The target is a DJ-1/PfpI family protein from Streptomyces, possibly just one domain of it.

Target sequence: MAQRTVLLILFDGVQSLDVTGPLEVFAGAELQAPGSYGIRTASLDGAPVRTSSGLTLAPDTSLAAAPAPHTLLVPRRPGAPGARPPP

Starting antibody Fv, numbered sequentially along each chain: VH: EVQLVESGAEVKKPGSSVKVSCMASGGSIAYYPISWVRQAPGQGLEWMGGIIPEDDKTNYAQKFQGRVTITADASTSTVYMELSSLRSEDTAVYYCARLFEIIYDGETTYLPFVWGQGTTVTVSS VL: QSALTQPASLSGSPGQSITISCSGSSSDFGGYDYVSWYQQHPGKAPKLIIYDEPWLLSGVSDRLSGSKSGTTASLTISGLQAEDEADYYCSSGGSDGGEVFGGGTKLTVL

This is the structural model for those sequences.
């Protein structure tokens, strides 16, 4: 029933703050205006992932099973290639 | 799962107008930007314009400004693209596409993700 | 109209790697815009296959990768297969809500 859906991508090595920060932002928005956002998490195959700090996070769904979201939120991977600087 | 279904093929005379519909099934279009992209035979993809159905805000490519009108009907989950003053050069496949928002490392972009099957419009005398 | 320049055609043999380039002006790739790539088989709608990094919509294929450096973006397909034969388009989204597409590259697998 949410007006805007957010799918947050989880992967092995994700930094937990890059997950929890956005989650708190959208949870806060939903608290202020119920029904505004539907946030879910997904990993590629739906399996739990291990954060870079050692937490285990269980996603809501696999990427393949997730409905097309309004917003796809992708945390930056640690050690992203240096050959791709911001323009 | 959302699918976009476009209206059927059209054959038009030069100088006339065409109105192509794009209906969402399995979901609503109210909160998603919709773009129209065309492709002339043997040619590449060309963005024509888009609409944010929630507030009816439109944006048109300069090439089509004044000839294209994009509208939405949220009650039927349908977006329309009307192209007027048709010429033979307007012969193309017309696609609607639903965009989604991608936020990557704090950067936001919009990408066409779900595409309609395309509507062939042929303009011939 | 913005000019994202792609080679008109490229060819490769099964098993090889091929790289499709997409060159723009600094105004096309200035700021922090990310480049996307679309695959289009004959008679089909375009399909978003990759968003730069990480891989967003390619499903399970790790044969595709994208990169961007300066005003050039690249799509690399390793382990070329017959089903990779298609037209490929790069795109950049502008802050004005417009889409900018490259001219397209016809990839032939020989």
């Amino acid at each position: 029933m949410a007006q805007r859906t957010v799918l947050l991508i989880l992967f092995d090595g994700v930094q937990s703050l890059d997950v929890t920060g956005p989650l708190e932002v959208f949870a806060g928005a939903e608290l202020q205006a119920p029904g505004s956002y539907g946030i879910r998490t997904a990993s590629l195959d739906g399996a739990p992932v291990r954060t870079s700090s050692g937490l285990t996070l269980a996603p809501d769904t696999s990427l393949a099973a997730a409905p097309a979201p309004h917003t796809l939120l992708v945390p930056r991977r640690p050690g992203a290639p240096g050959a791709r600087p911001p323009p | 799962e959302v699918q976009l279904v476009e209206s059927g093929a059209e054959v038009k005379k030069p100088g006339s107008s065409v109105k192509v519909s794009c209906m969402a099934s399995g979901g609503s279009i109210a909160y998603y930007p919709i773009s129209w992209v065309r492709q002339a035979p043997g040619q590449g993809l060309e963005w024509m314009g888009g609409i944010i159905p929630e507030d009816d805000k439109t944006n048109y490519a300069q090439k089509f400004q004044g000839r294209v009108t994009i509208t939405a009907d949220a009650s039927t989950s349908t977006v329309y693209m009307e192209l007027s003053s048709l010429r033979s050069e307007d012969t193309a496949v017309y696609y609607c596409a639903r965009l989604f928002e991608i936020i990557y490392d704090g950067e936001t972009t919009y990408l066409p993700f779900v595409w309609g099957q395309g509507t062939t419009v042929t303009v011939s005398s | 109209q913005s000019a994202l320049t792609q080679p008109a055609s490229l060819s490769g043999s099964p098993g090889q790697s091929i790289t499709i380039s997409c060159s723009g002006s600094s105004s096309d790739f200035g700021g922090y815009d990310y480049v996307s790539w679309y695959q289009q088989h004959p008679g089909k709608a375009p399909k978003l296959i990759i968003y730069d990094e990480p891989w967003l919509l390619s499903g399970v294929s790790d044969r595709l990768s994208g990169s961007k450096s300066g005003t050039t973006a690249s799509l690399t397909i390793s382990g070329l297969q017959a089903e990779d034969e298609a037209d490929y388009y790069c795109s950049s989204g502008g802050s004005d809500g417009g889409e900018v597409f490259g001219g397209g590259t016809k990839l032939t697998v020989l």

Every structure and binding effect described here is a computed prediction rather than a measurement.

The first mutant has aspartate in place of heavy-chain Glu101, in CDR-H3, and it underperforms the starting design, our baseline, in silico. Glu101 pairs its backbone with target His70 and Leu72, and both hydrogen-bonds to and rests against target Thr71. With aspartate, the complex cannot be modelled reliably. The charge is unchanged, so the shorter reach is probably at fault.

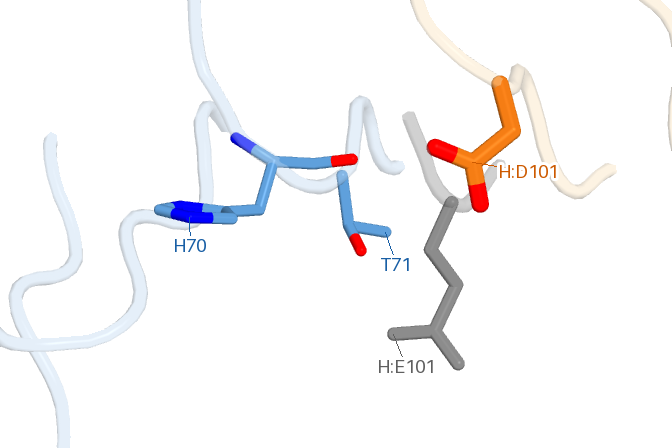
Aspartate in place of heavy-chain Glu101 beside target His70 and Thr71, with the old side chain gray, the new one orange and the target blue. Only one of the repeated predictions is pictured each time, with dashes for its possible hydrogen bonds; some don't hold up in repeat predictions, and the text doesn't count them.

Methionine in place of heavy-chain Ile103 is disfavored by the calculation. The isoleucine lies against target Thr71 while its backbone bonds to target Leu72 and Val74, like one β-strand beside another. The mutant has no dependable placement. Methionine is also hydrophobic, but it lacks the β-branching that probably helps hold this segment extended.

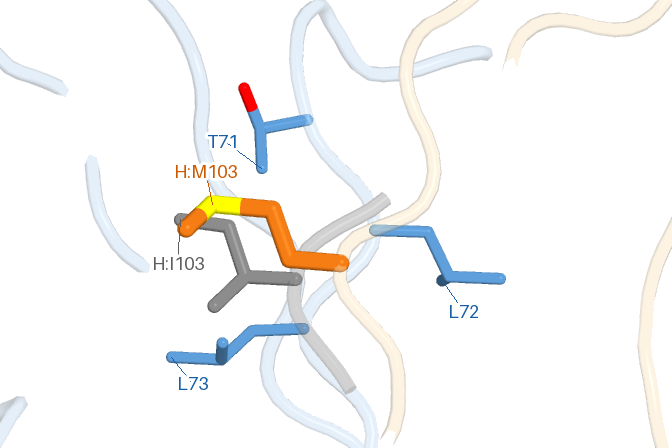
Methionine in place of heavy-chain Ile103, with target Thr71, Leu72 and Leu73.

Methionine in place of heavy-chain Val114, together with phenylalanine in place of light-chain Tyr34, leaves predicted binding about the same. Position 114 gives up a glancing contact with target Ala68, and Phe34 in CDR-L1 meets target Val74, where the tyrosine had no consistent partner. The antibody repositions and heavy-chain Tyr104 reaches target Pro75, to no net benefit, so neither edit is kept.

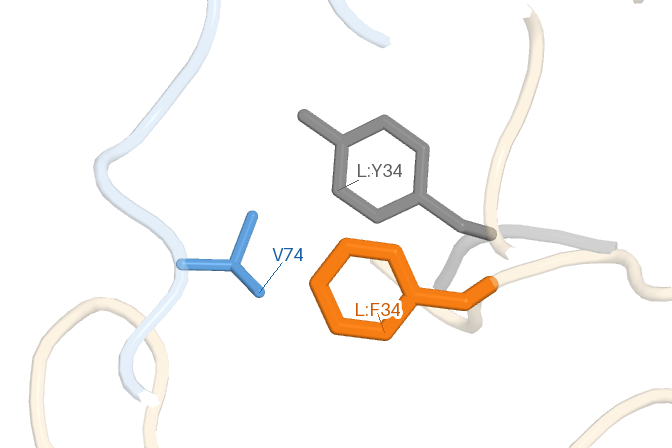
Phenylalanine in place of light-chain Tyr34 near target Val74, with the old binder laid onto the new pose.

The calculation disfavors glutamine in place of heavy-chain Tyr32 combined with methionine in place of light-chain Leu56. Tyr32 in CDR-H1 leans on target His70, whereas Leu56 in CDR-L2 only brushes target Leu63. No trustworthy complex emerges. I suspect the loss of the aromatic ring, but the edits are not separated.

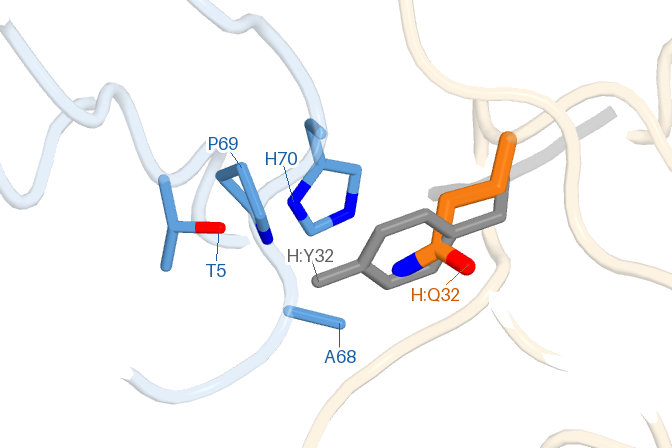
Glutamine in place of heavy-chain Tyr32, with target Ala68, Pro69 and His70.

Glutamate in place of heavy-chain Ile103 is predicted to diminish binding. The contact with target Thr71 and the backbone pairing give way to an uncertain arrangement. Like methionine, glutamate has no β-branch, and it also brings a charge to a largely nonpolar stretch.

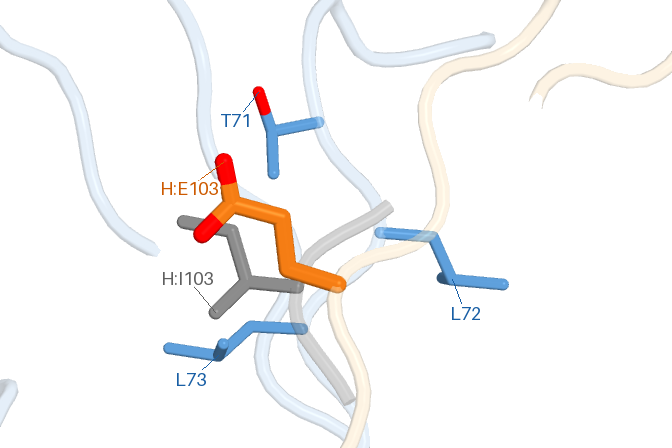
Glutamate in place of heavy-chain Ile103, with target Thr71, Leu72 and Leu73.

With leucine in place of light-chain Trp55 and phenylalanine in place of light-chain Leu57, the mutant outperforms the baseline in silico. Neither original CDR-L2 residue engages the target consistently, but Leu55 now nestles against target Leu63 and Phe57 against target Leu72. As the antibody resettles, heavy-chain Tyr104 lies along and hydrogen-bonds to target Arg77, heavy-chain Glu107 meets target Arg84, and heavy-chain Asp105 loses its salt bridge to target Arg76. A closer hydrophobic fit plausibly explains the gain, though neither edit can claim it alone. Both enter the baseline.

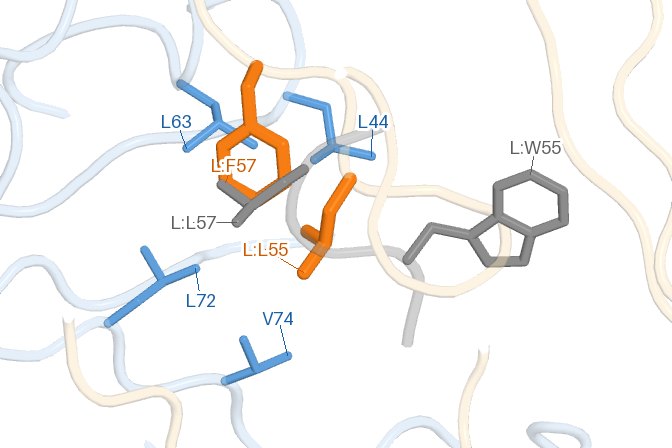
Leucine and phenylalanine in place of light-chain Trp55 and Leu57, with target Leu44, Leu63, Leu72 and Val74.

Glycine in place of heavy-chain Asp105 underperforms this new baseline in silico. The aspartate only skims target Val74, Arg76 and Arg77, while the glycine backbone hydrogen-bonds to Val74 and Arg76. However, heavy-chain Tyr104 stops lying along target Arg77, heavy-chain Glu107 leaves target Arg84, and light-chain Asp52 loses a salt bridge to Arg77. Those losses seem to outweigh the new bonds.

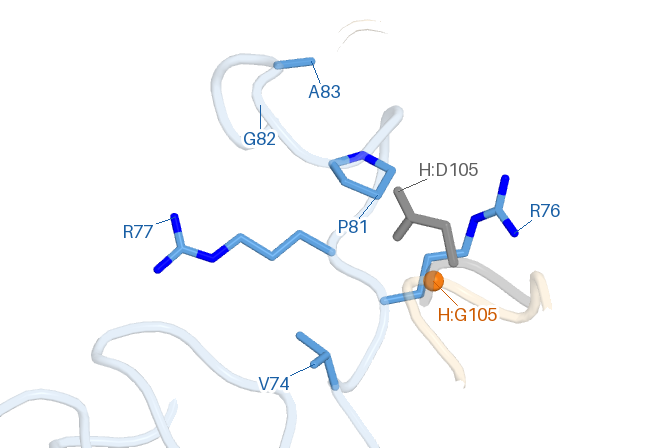
Glycine in place of heavy-chain Asp105, with target Val74, Arg76 and Arg77.

Predicted binding falls with glutamate in place of heavy-chain Asp105 and serine in place of light-chain Leu55. Glu105 remains peripheral, grazing target Arg76 and Arg84, and the small, polar serine gives up the leucine's contact with target Leu63. The antibody moves, parting heavy-chain Tyr104 and light-chain Asp52 from target Arg77. Either edit could be responsible.

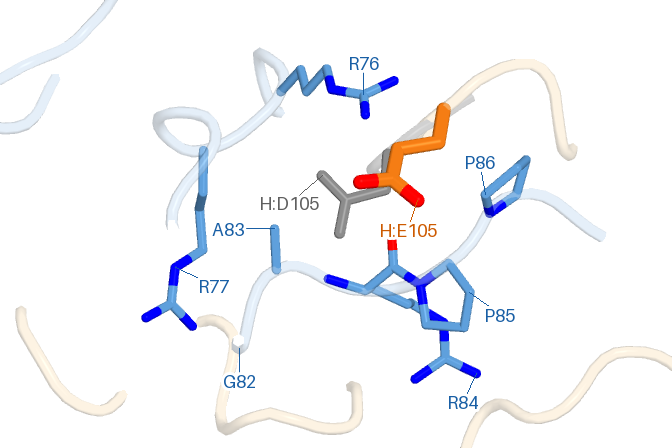
Glutamate in place of heavy-chain Asp105, with target Arg76, Arg77 and Arg84.

Glutamate in place of heavy-chain Asp105, this time with leucine in place of light-chain Tyr34, is also disfavored by the calculation. Here Glu105 does lie against target Arg76 and forms a salt bridge with it. But Leu34 drops the tyrosine's faint contacts with target Pro81 and Arg84, and in the altered orientation light-chain Leu55 leaves target Leu63. A new salt bridge is no guarantee of a better interface.

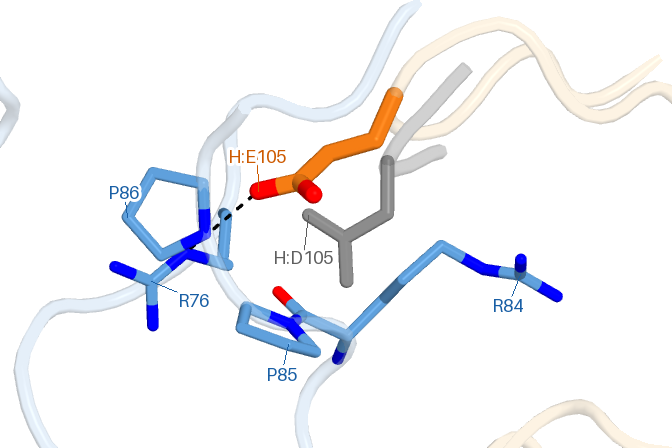
Glutamate in place of heavy-chain Asp105 near target Arg76 and Arg84, with the old binder laid onto the new pose.

Asparagine in place of heavy-chain Tyr31 makes little difference in silico and is not kept. The backbone hydrogen bond to target His70 survives, while the tyrosine's hydrogen bond to target Gln3 and its contacts with Gln3 and Arg4 disappear. Heavy-chain Tyr104 also stops resting on target Arg77, and light-chain Leu55 on target Leu63. At position 31, the backbone apparently matters more than the ring.

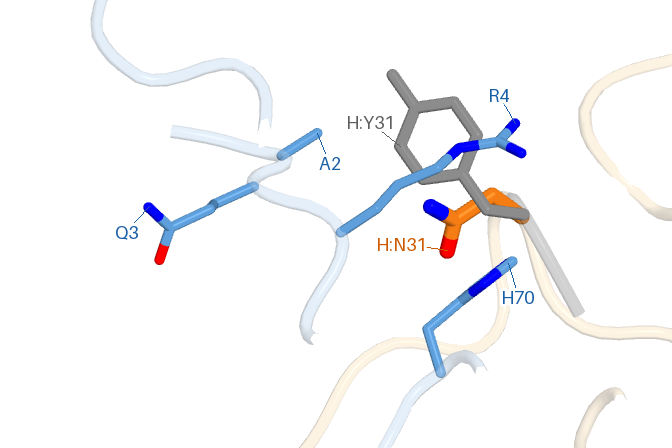
Asparagine in place of heavy-chain Tyr31, with target Gln3, Arg4 and His70.

Glycine in place of heavy-chain Ile103, plus lysine in place of light-chain Leu56, is predicted to diminish binding sharply. In the baseline, Ile103 covers target Thr71 and Leu73 as well as pairing with the strand, and Leu56 just reaches target Leu63 and Ala64. The mutant cannot be placed with any certainty. Glycine would strip away that cover and loosen the backbone, although the lysine may share the blame.

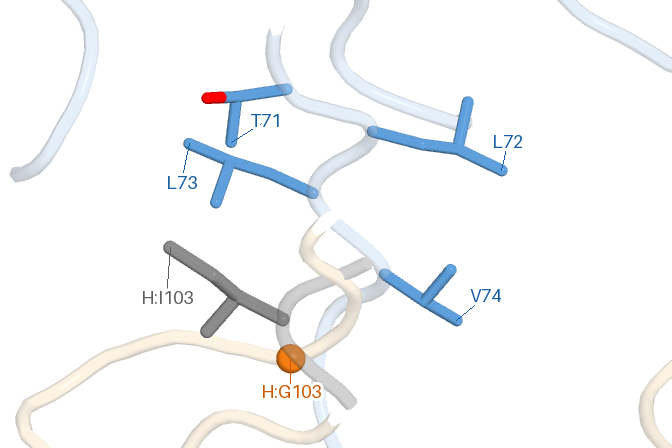
Glycine in place of heavy-chain Ile103, with target Thr71, Leu72, Leu73 and Val74.

The calculation strongly disfavors glycine in place of light-chain Leu55. The side chain that met target Leu63 is gone, and the modelled complex becomes unreliable. That particular contact was dispensable in the Asn31 mutant, so the leucine may matter more broadly, filling space and steadying CDR-L2.

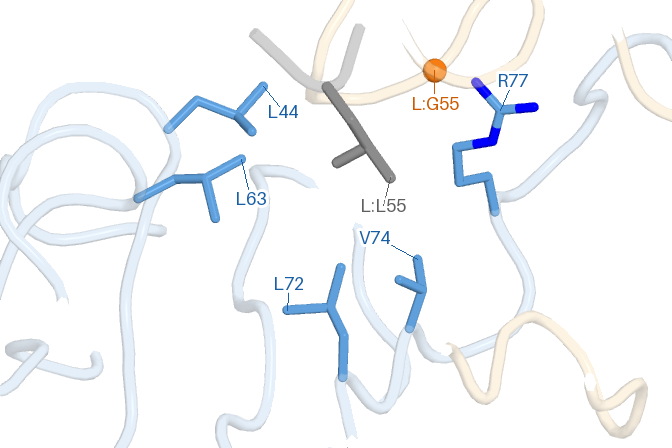
Glycine in place of light-chain Leu55 near target Leu44 and Leu63, with the mutant laid onto the earlier design's pose.

Aspartate in place of light-chain Gly31 is roughly neutral in the calculation, and the baseline stands. This CDR-L1 position trades a marginal contact with target Arg84 for one with target Pro81, and heavy-chain Glu107 comes away from Arg84. Despite the nearby arginine, the added acid forms no salt bridge.

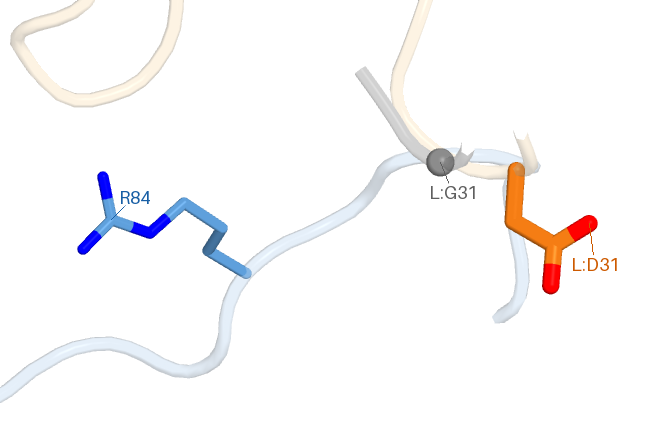
Aspartate in place of light-chain Gly31, with target Arg84.

A mutant with phenylalanine in place of light-chain Leu56 underperforms in silico. The leucine brushes target Leu63 and Ala64, and the larger ring brushes only Leu63. The antibody sits differently, separating heavy-chain Tyr104 from target Arg77 and heavy-chain Glu107 from target Arg84. The extra bulk seems to disturb the fit without adding useful contact.

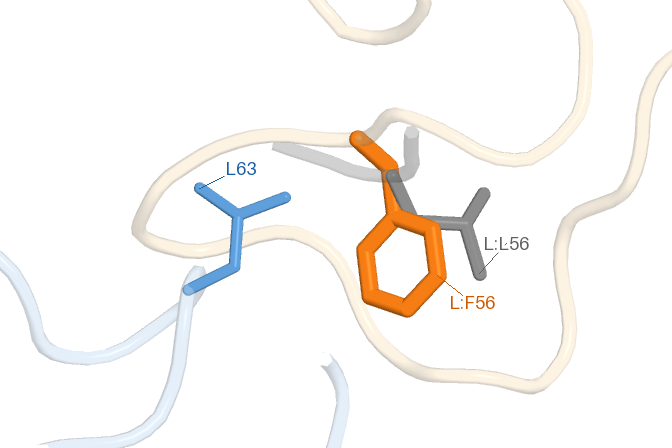
Phenylalanine in place of light-chain Leu56, with target Leu63.

Tyrosines in place of both heavy-chain Glu101 and Ile103 are predicted to diminish binding greatly. The original residues supply the backbone pairing along target His70, Leu72 and Val74, and both touch target Thr71. With the rings installed, no credible binding mode is found. Crowding is plausible, though the edits cannot be judged individually.

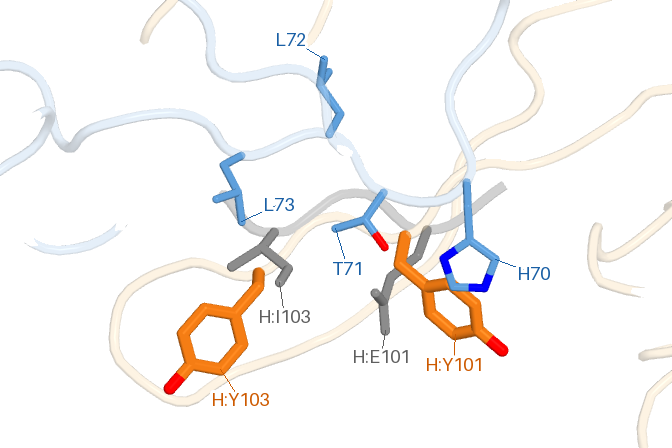
Tyrosines in place of heavy-chain Glu101 and Ile103, with target His70, Thr71, Leu72 and Leu73.

Serine in place of heavy-chain Ile102 underperforms by a wide margin in silico. The isoleucine presses against target Leu72, and without it the antibody's position is left unresolved. Serine is presumably too small and polar to cover that leucine or support the paired backbone on either side.

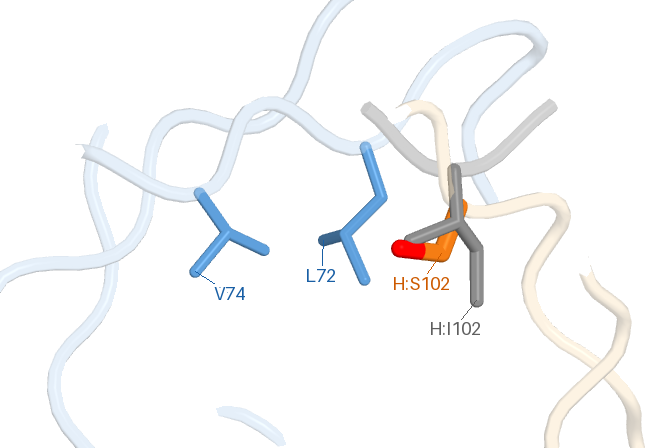
Serine in place of heavy-chain Ile102, with target Leu72 and Val74.

Leucine in place of light-chain Pro54 is predicted to boost binding, and it joins the baseline. The proline lightly touches target Leu44 and Arg77, and the leucine just as lightly touches target Leu72 and Val74. Light-chain Glu53 gains a salt bridge to Arg77, while heavy-chain Phe100 leaves target Pro69 and light-chain Leu55 leaves target Leu63. These contacts do not clearly explain the gain; removing proline may let CDR-L2 settle more comfortably.

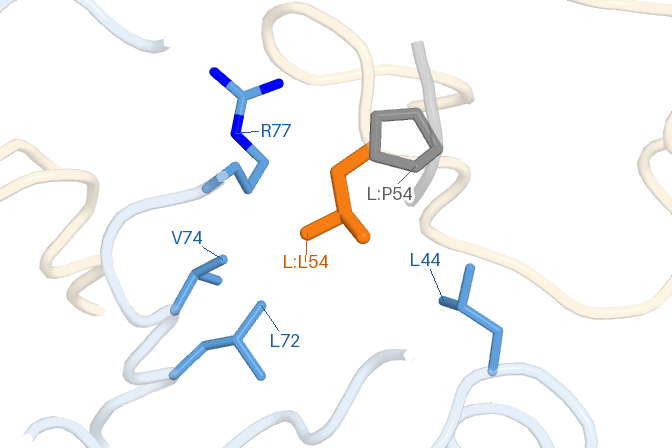
Leucine in place of light-chain Pro54, with target Leu44, Leu72, Val74 and Arg77.

Threonine in place of heavy-chain Phe100 is strongly favored by the calculation and is carried forward. The phenylalanine rests on target Leu72, whereas the threonine tucks against target Pro69 and Thr71 and hydrogen-bonds to the Pro69 backbone. Heavy-chain Tyr31 gains contact with target Arg4 and light-chain Leu54 closes onto target Val74, although heavy-chain Asp105 loses a backbone bond to Val74. A small, β-branched side chain with a hydroxyl appears to suit the start of the strand pairing better than a large ring.

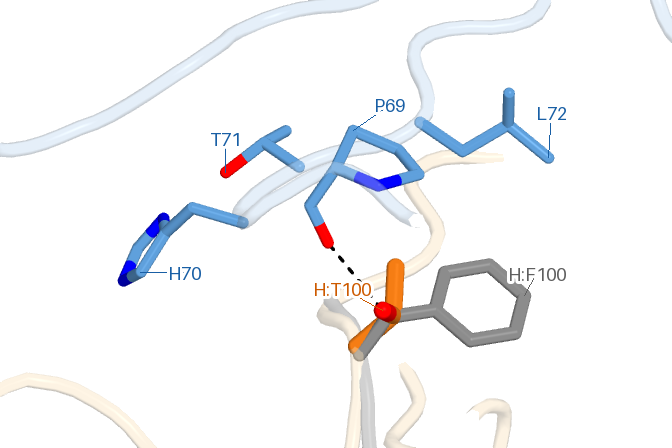
Threonine in place of heavy-chain Phe100, with target Pro69, His70, Thr71 and Leu72.

This last mutant is the best overall, carrying heavy-chain Thr100 and light-chain Leu54, Leu55 and Phe57. It far outperforms the starting design in silico, and its interface is modelled with confidence.

Final sequence: VH: EVQLVESGAEVKKPGSSVKVSCMASGGSIAYYPISWVRQAPGQGLEWMGGIIPEDDKTNYAQKFQGRVTITADASTSTVYMELSSLRSEDTAVYYCARLTEIIYDGETTYLPFVWGQGTTVTVSS VL: QSALTQPASLSGSPGQSITISCSGSSSDFGGYDYVSWYQQHPGKAPKLIIYDELLLFSGVSDRLSGSKSGTTASLTISGLQAEDEADYYCSSGGSDGGEVFGGGTKLTVL

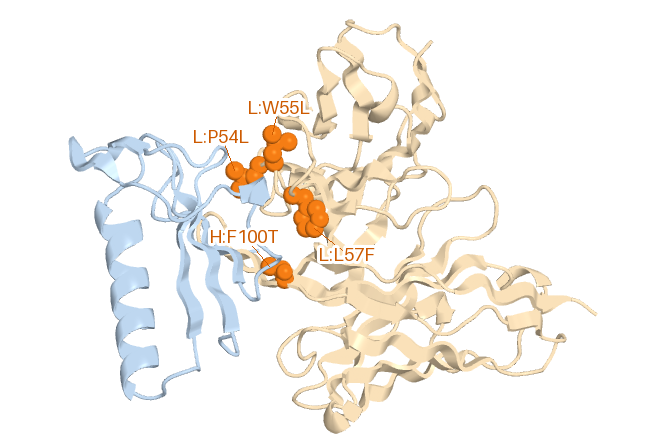
The final complex, with the target pale blue, the binder pale orange and side chains that differ from the start as orange spheres.

Above all, the predictions favor a CDR-H3 that pairs backbone to backbone with the target from His70 to Val74. In the heavy chain, that means a small hydrogen-bonding threonine at 100, glutamate at 101 reaching target Thr71, and branched, hydrophobic isoleucines at 102 and 103 covering target Leu72, Thr71 and Leu73. Around this core, heavy-chain Tyr32 meets target His70, Glu54 forms a salt bridge with target Arg4, Tyr104 meets target Val74, and Phe113 lies over target Ala68 and Pro69.

In the light chain, the predictions favor moderate hydrophobic bulk in CDR-L2, with Leu54 against target Val74 and Leu55 ending up against target Leu44. Phe57 arrives with Leu55 but has no firm contact in the final model.

They argue against changing heavy-chain positions 101 to 103, where every mutant tried fares worse, and against glycine at light-chain 55 or phenylalanine at light-chain 56. Heavy-chain Asp105 is best left as it is, and the acidic edits tried near target Arg76 and Arg84 bring no predicted gain. Light-chain framework Lys68 ends up close to target Arg84, a possible repulsion that remains untested.